# Designing a Minibinder Against a Rieske Protein

Target, a Rieske (2Fe-2S) protein from Acidicapsa: MPELVRICAEAELPREGEVCEMADGALCVARVNGEIAVMSNVCPHNEGPLGQGMVEDGRVVCPYHGWAFDVKTGAALHNPTARVPIFEAVVRDGQLLVRPPERPE

Starting binder, 90 residues: SKLLKKIVKEYARKNGKTYEEMEAIFAAGGVELDESYEKELMAETEEELDVSISGLSRLLANPSKFSKEKLLQIEAHRNIMKMMLDKKQQ

This is the structural model for those sequences.
């Protein structure tokens, strides 16, 4: 299991209901219901940059085709087998820390 | 591959624009009208086109979240997808 990696200061995190890109466009970070959600920035449909989209009803909406992905499960609204990887994240000592993905098999 | 170009030209014509102007609109919204875009669009099923049209409509319903340039690109993209869907249903 990879170690947690520092991504940004807590002050850089999005406001409630907002989404942004982090880690040079590798991560999509959103605040939903007071909690920080971290996922891959790559939309599984067509690689659209999820962090450039919007948050609606607990989902990140891709700016390319408006596919919506649940921030807790990564599942697409219309097809739950289409998923965005969700990463473990915690705010500790004023920093966002994220457990990076394990190497794909 | 020529089908998408014809559809984009038809949409552009209806809106008083050239194909090159449509390329500029897409680029200003962060999307290139290129071979990758064409392959993606041509591979879409009718169901996938329906989902994407609905999704683009959702983005347009939230205009404060996007720049004017992005909104123009989203609108054009949605209408092009509608035209593609109409062709698949004929």
């Amino acid at each position: 299991m990879p170690e947690l990696v520092r991504i940004c200061a807590e002050a850089e995190l999005p406001r409630e209901g907002e989404v942004c890109e982090m880690a040079d466009g590798a991560l999509c970070v959103a605040r939903v219901n007071g909690e920080i959600a971290v996922m891959s920035n790559v939309c599984p449909h067509n690689e659209g940059p999820l962090g450039q989209g919007m948050v609606e009803d607990g989902r990140v909406v891709c700016p390319y085709h408006g596919w919506a992905f649940d921030v807790k499960t990564g599942a697409a609204l219309h097809n739950p087998t289409a998923r965005v990887p969700i990463f473990e994240a915690v705010v500790r000592d004023g920093q966002l820390l994220v457990r990076p993905p394990e190497r794909p098999e | 591959s020529k089908l998408l170009k014809k559809i984009v030209k038809e949409y552009a014509r209806k809106n008083g624009k050239t194909y090159e102007e449509m390329e500029a609109i897409f680029a200003a919204g962060g999307v290139e009208l290129d071979e990758s875009y064409e392959k993606e669009l041509m591979a879409e099923t009718e169901e996938e086109l329906d989902v994407s049209i609905s999704g683009l409509s959702r983005l347009l319903a939230n205009p404060s979240k996007f720049s004017k340039e992005k909104l123009l690109q989203i609108e054009a993209h949605r209408n092009i997808m509608k035209m593609m869907l109409d062709k698949k249903q004929q």

The site centers on the target's Pro63, Tyr64 and His65 loop. Met54, Val61, Gly66 and Trp67 lie on neighboring strands, and another loop presents His45 and Asn46. The binder meets this surface chiefly with helices 4 and 5 and the loop between them.

Every structure and outcome here comes from computation, not experiment. Each step makes one or more swaps in the reference, the best design so far.

## 1. E40I and L59P

The binder with E40I and L59P is predicted to fall far below the reference. No reliable complex emerges. In the reference, binder Glu40 hydrogen-bonds to target Asn46, while Leu59 in helix 4 rests against the target's Met54, Val61, Pro63 and Gly66. Isoleucine cannot make that side-chain bond, and proline tends to break helices, so either could contribute.

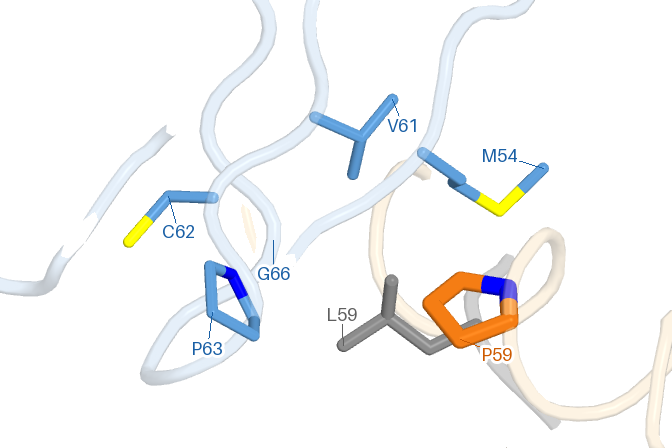
L59P beside target Met54, Val61, Pro63 and Gly66, with the old side chain gray, the new one orange and target residues blue. The close-ups each come from a single predicted structure, whose polar contacts are dashed; the discussion ignores those that don't recur across predictions.

## 2. L56F

Consider L56F. It is predicted to hurt binding. Binder Leu56, in helix 4, packs against target His65, and phenylalanine keeps that contact while also reaching target Tyr64. The added contact does not explain the loss, though a rigid ring may fit less comfortably here.

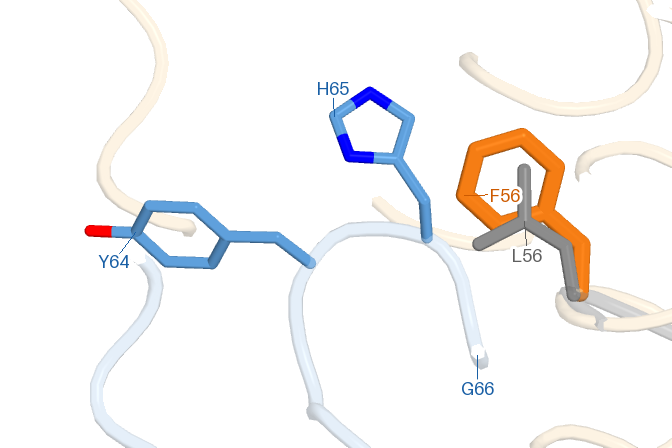
L56F with target Tyr64, His65 and Gly66.

## 3. E44K, L59V and F66M

Together, E44K, L59V and F66M seem to diminish predicted affinity greatly. The binder's placement becomes uncertain. The swaps reverse the charge of its Glu44, which hydrogen-bonds to target His45, shorten Leu59, and remove the Phe66 ring from target Gly53 and Met54. Their effects cannot be separated.

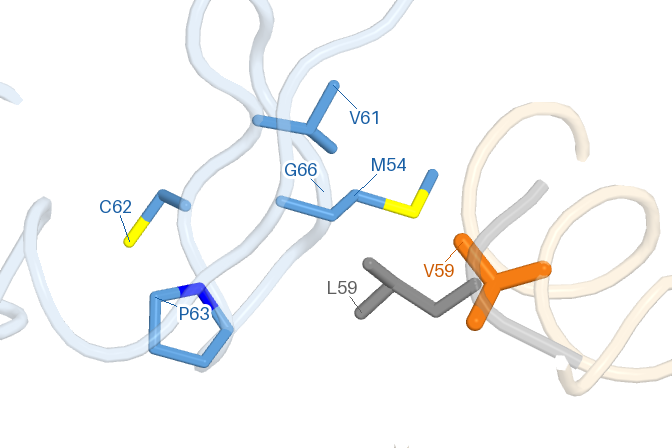
L59V, laid onto the reference pose, near target Met54, Val61 and Pro63.

## 4. G30A

G30A weakens computed binding. This binder loop position keeps its backbone hydrogen bond to target Tyr64, and binder His77 gains one to that tyrosine's backbone. The contacts leave the result unexplained; perhaps the loop needs a conformation that glycine adopts more easily.

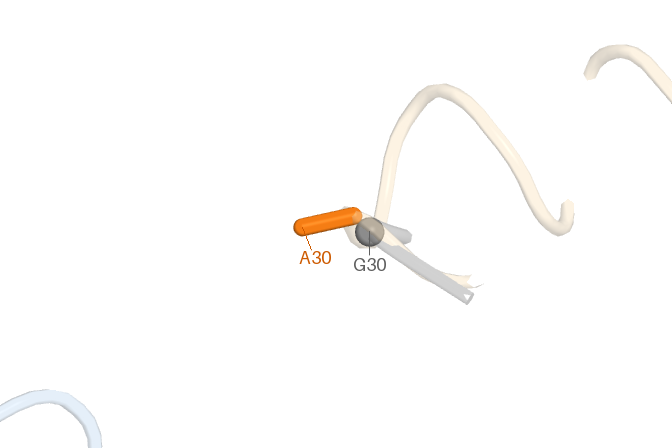
G30A, with no target residue near enough to be drawn.

## 5. F66Y

The binder with F66Y is expected to underperform the reference by a wide margin. Its Phe66, in the loop after helix 4, lies against target Gly53 and Met54, but with tyrosine no dependable binding mode appears. The only difference is a hydroxyl, which suggests that this spot accommodates extra length or polarity poorly.

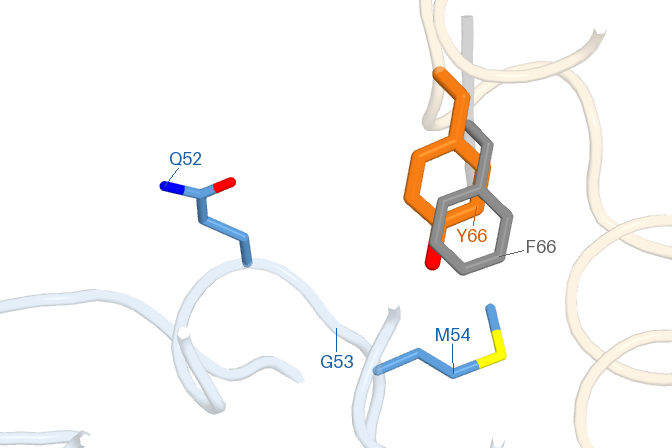
F66Y with target Gln52, Gly53 and Met54.

## 6. L56M, K70R and H77K

Take L56M, K70R and H77K. They are predicted to help binding. Binder Met56 retains the contact with target His65. In helix 5, Arg70 still touches target Pro63 but hydrogen-bonds to target Gln52 instead of the proline's backbone. Lys77 trades histidine's contacts with His65 for a bond to the target's Tyr64 backbone, and binder Ser52 stops packing against His65.

These long, flexible side chains may reach their partners more easily, although none can be credited alone. All three swaps enter the reference.

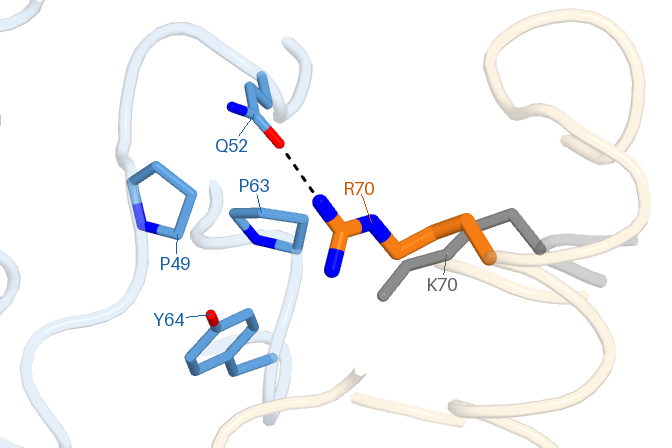
K70R with target Pro49, Gln52, Pro63 and Tyr64.

## 7. M56K and I74L

M56K and I74L appear to reduce modelled affinity sharply. The complex is no longer well defined. Binder Met56 packs against target His65 in the reference, whereas Ile74 in helix 5 only grazes target Pro63. Placing a charge in the packed position is a plausible cost, but it is not tested alone.

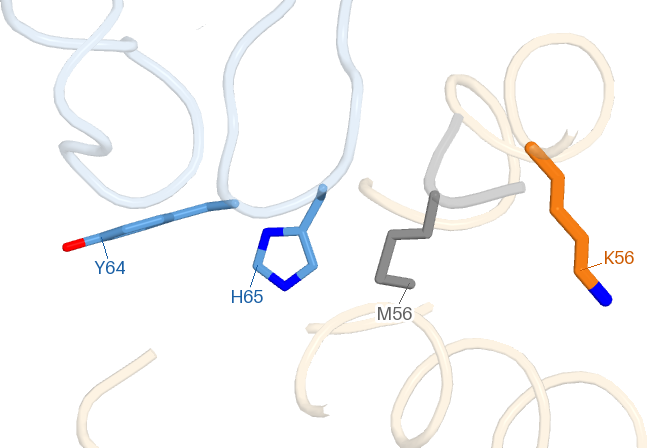
M56K, superimposed on the reference pose, beside target Tyr64 and His65.

## 8. M56R, K77R and M81A

M56R, K77R and M81A greatly weaken predicted binding. No convincing arrangement is found. Binder Met56 and Met81 both lie against target His65, so the swaps charge one nonpolar neighbor and truncate the other. A bulkier group also replaces the lysine bonded to the target's Tyr64 backbone. As in step 7, positive charge at binder position 56 accompanies a large loss.

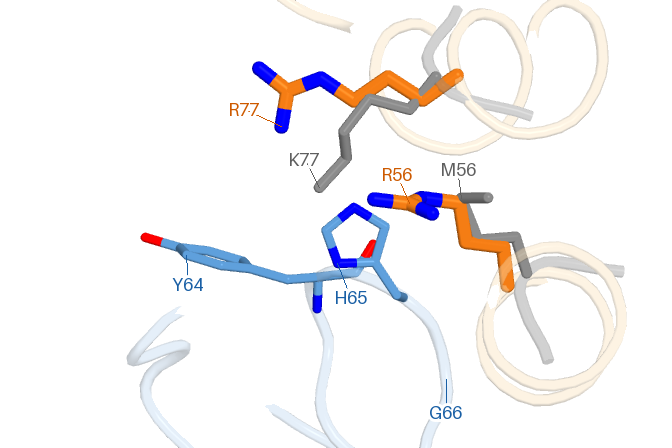
M56R and K77R, laid onto the reference pose, near target Tyr64, His65 and Gly66.

## 9. N62H, F66Y and R70N

The binder with N62H, F66Y and R70N is predicted to trail the reference badly. Its His62 touches target Met54 as asparagine did, but Tyr66 only skims target Gln52, Gly53 and Met54. The short Asn70 loses arginine's hold on target Gln52 and Pro63. Binder Glu48 gains contact with target Trp67, evidently too little to compensate. Step 5 suggests that tyrosine accounts for at least part of the loss.

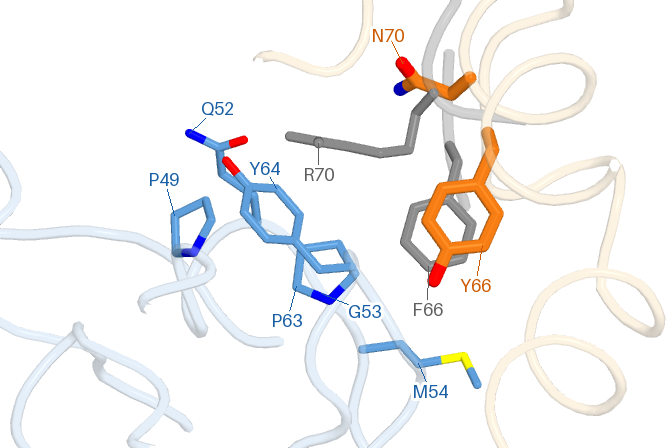
F66Y and R70N with target Gln52, Gly53, Met54 and Pro63.

## 10. G29R and K77D

Now consider G29R and K77D. They are expected to help binding. In the binder's helix 2, Arg29 packs against target Tyr64, which glycine hardly reached. Asp77 gives up lysine's bond to the Tyr64 backbone and instead touches and hydrogen-bonds to target His65. Elsewhere, binder Glu48 meets target Trp67, and Leu59 loses target Val61.

Arginine offers a broad surface to an aromatic ring, and a carboxylate complements histidine, so either swap could supply the gain. Both are carried forward.

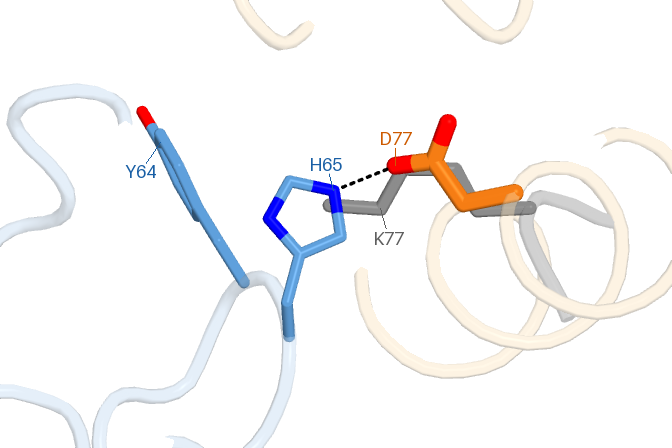
K77D with target Tyr64 and His65.

## 11. E40W

E40W seems to enhance predicted affinity. By this stage, Glu40 in the binder's helix 3 makes only glancing contact with target Asn46. Tryptophan packs against both His45 and Asn46, and its large ring probably covers surface that glutamate left open. This gain belongs to a single swap, which joins the reference.

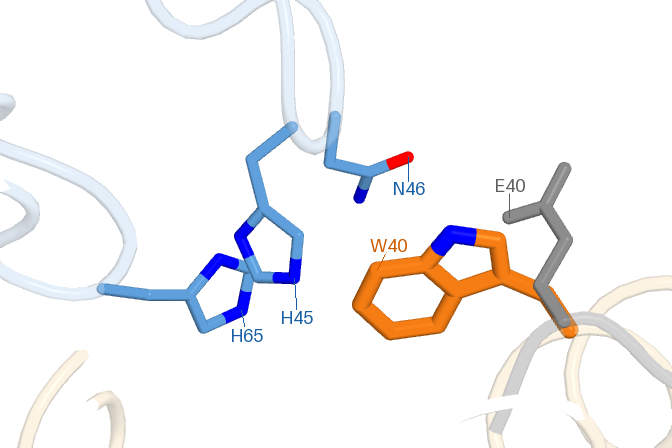
E40W with target His45, Asn46 and His65.

## 12. W40T, S52N and L59N

W40T, S52N and L59N weaken computed binding severely. Binder Thr40 loses the target's His45 and Asn46. Asn52 keeps serine's hydrogen bond to target Trp67 and adds contact with target His65, while Asn59 exchanges leucine's packing for bonds to the target's Cys62 and Pro63 backbone. Binder Glu48 also releases Trp67, and Phe66 leaves target Gly53. The new polar contacts apparently cannot replace the lost packing.

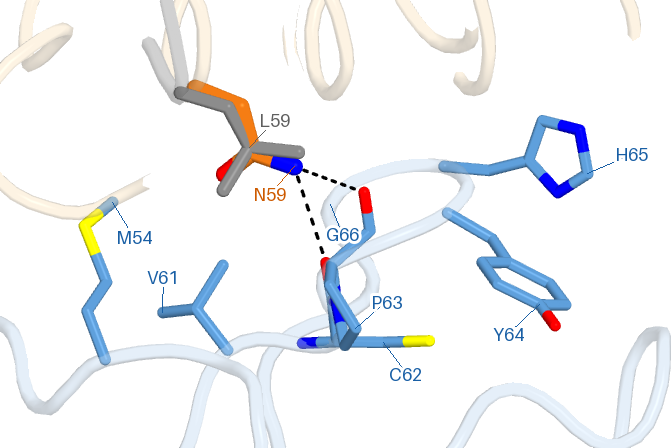
L59N with target Met54, Cys62, Pro63 and Gly66.

## 13. L59M, K65R and F66L

The binder with L59M, K65R and F66L is predicted to underperform the reference. Its Met59 preserves leucine's contacts and adds target His65, and Arg65 touches target Met54 as lysine did. However, binder Phe66 spans target Gly53, Met54 and Pro63 in the reference, and leucine merely brushes Met54. Binder Asn62 loses Met54 too. Reduced coverage of this patch is a likely cause.

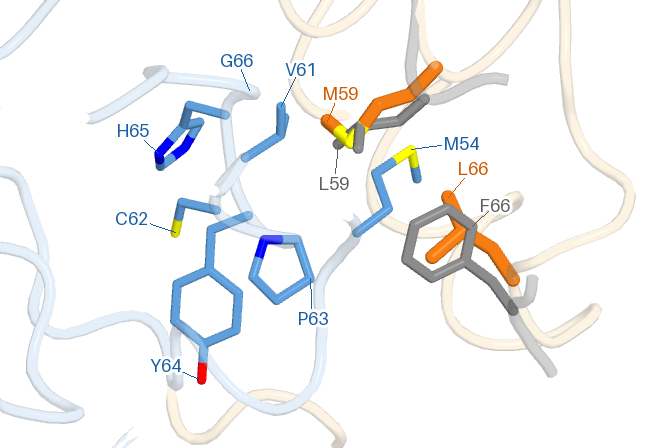
L59M and F66L with target Met54, Pro63, His65 and Gly66.

## 14. F66L, R70E and D77E

Next come F66L, R70E and D77E. They are predicted to hurt binding. Binder Glu77 maintains the bond to target His65, but Leu66 scarcely reaches target Pro63, Glu70 loses target Gln52, and Asn62 again leaves target Met54. Binder Arg29 and Lys65 gain bonds to the target's backbone, and Ser52 touches His65. These additions seem insufficient to offset losing the ring and the arginine.

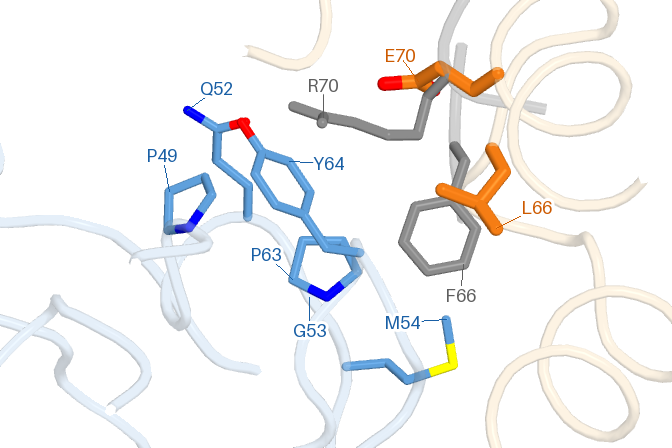
F66L and R70E with target Gln52, Gly53, Met54 and Pro63.

## 15. G55H, L59Q and R70L

G55H, L59Q and R70L appear to diminish modelled affinity greatly. Binder His55 packs against target His65 and Gly66, which glycine only grazed. Both it and Gln59 hydrogen-bond to the target's Pro63 backbone, but leucine's packing disappears, and Leu70 cannot keep the bond to target Gln52.

The binder also shifts, perhaps to make room for histidine. Its Arg58 loses the salt bridge to target Glu56, Ser52 its bond to target Trp67, and Asn62 its contact with target Met54. Gains such as a bond from binder Glu48 to target Asn79 do not compensate.

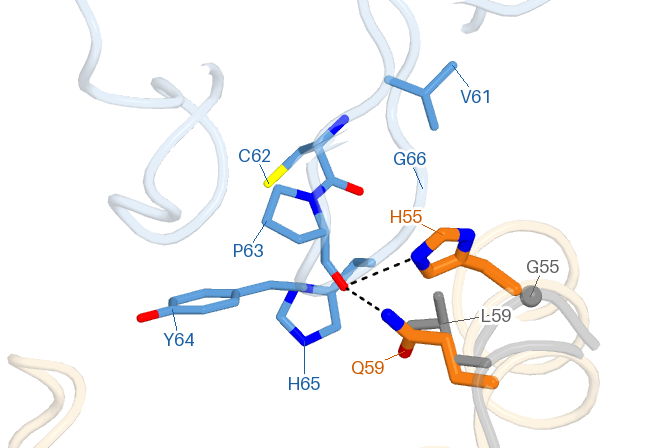
L59Q and G55H near target Pro63, His65 and Gly66, with the reference binder laid onto the new pose.

## 16. E48Y, K65R and I74M

E48Y, K65R and I74M weaken predicted binding. In the binder's helix 4, Tyr48 keeps contact with target Trp67, adds His78 and hydrogen-bonds to Asn79. Binder Arg65 stays on target Met54, and Met74 settles against target Pro63. Binder Ser52 and Leu59 also gain contacts, while Phe66 loses Pro63. That loss may matter, but the mostly richer contacts give no clear explanation.

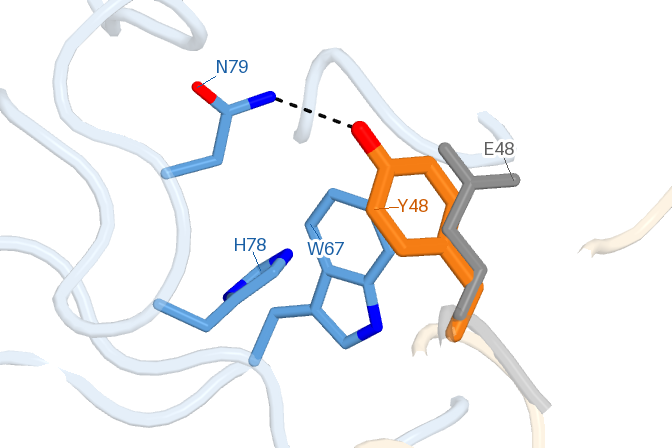
E48Y with target Trp67, His78 and Asn79.

## 17. L59D and F66M

The binder with L59D and F66M is expected to bind far less well than the reference. Its position on the target cannot be established. Aspartate brings a charge to where leucine meets target Met54, Pro63 and Gly66, and methionine replaces the ring covering the adjoining surface. Both plausibly undermine the same nonpolar patch.

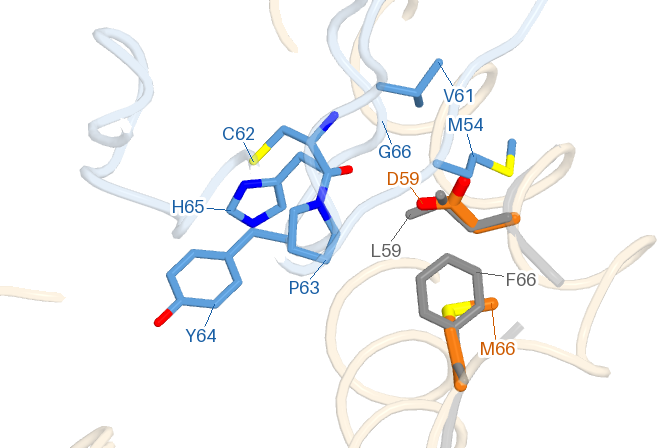
L59D and F66M, superimposed on the reference pose, near target Met54, Pro63 and Gly66.

## 18. I74V

Consider I74V. It leaves predicted binding essentially unchanged. Both side chains at this binder position make only faint contact with target Pro63 and Tyr64, so removing a carbon probably costs little. The reference keeps isoleucine.

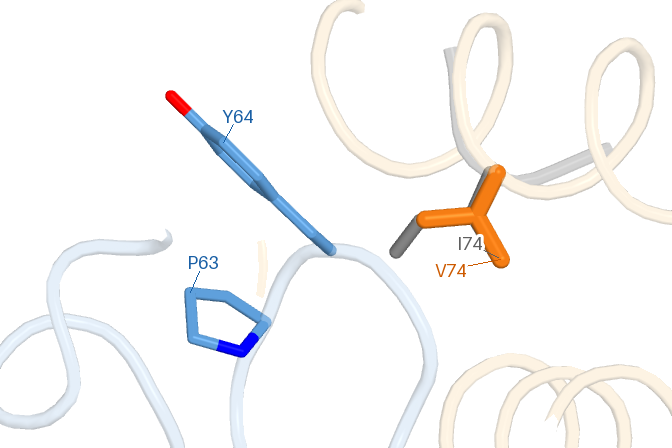
I74V with target Pro63 and Tyr64.

## What this target wants

The best design comes from step 11 and differs from the start by G29R, E40W, L56M, K70R and H77D. It has a confidently modelled interface and is predicted to bind far better than the starting binder.

Final sequence: SKLLKKIVKEYARKNGKTYEEMEAIFAARGVELDESYEKWLMAETEEELDVSISGMSRLLANPSKFSKERLLQIEADRNIMKMMLDKKQQ

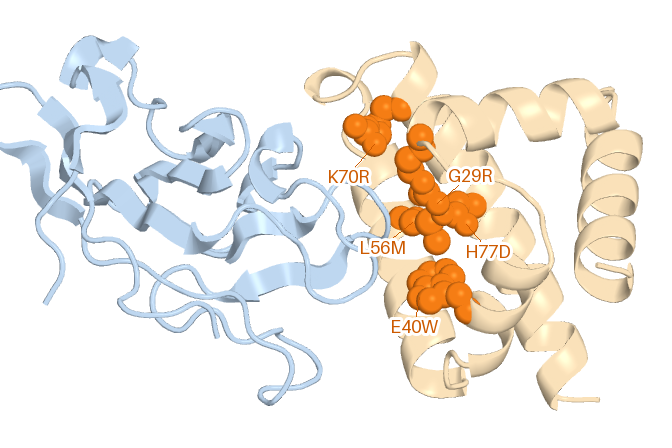
The final complex, with the target pale blue, the binder pale orange and side chains that differ from the start as orange spheres.

The predictions favor nonpolar packing over the target's Gly53, Met54, Pro63 and Gly66, supplied by binder Leu59 and Phe66. Every variant that changes either fares worse, although only F66Y is tested alone. Around target His65, they favor methionines at binder positions 56 and 81, with Asp77 as a hydrogen-bonding partner. Binder Trp40, covering target His45 and Asn46, is the one gain demonstrated in isolation.

The favored design also places binder Arg29 against target Tyr64 and Arg70 within bonding reach of target Gln52. It retains polar links from binder Glu44 to target His45, Ser52 to target Trp67, and Arg58 to target Glu56.

In the binder, the predictions argue against tyrosine at 66, phenylalanine at 56 and alanine at 30. Combined swaps also caution against positive charge at 56, polar residues or proline at 59, and giving up Arg70. Position 74 tolerates valine. Extra contacts alone are a poor guide, especially when they come at the expense of the central packing.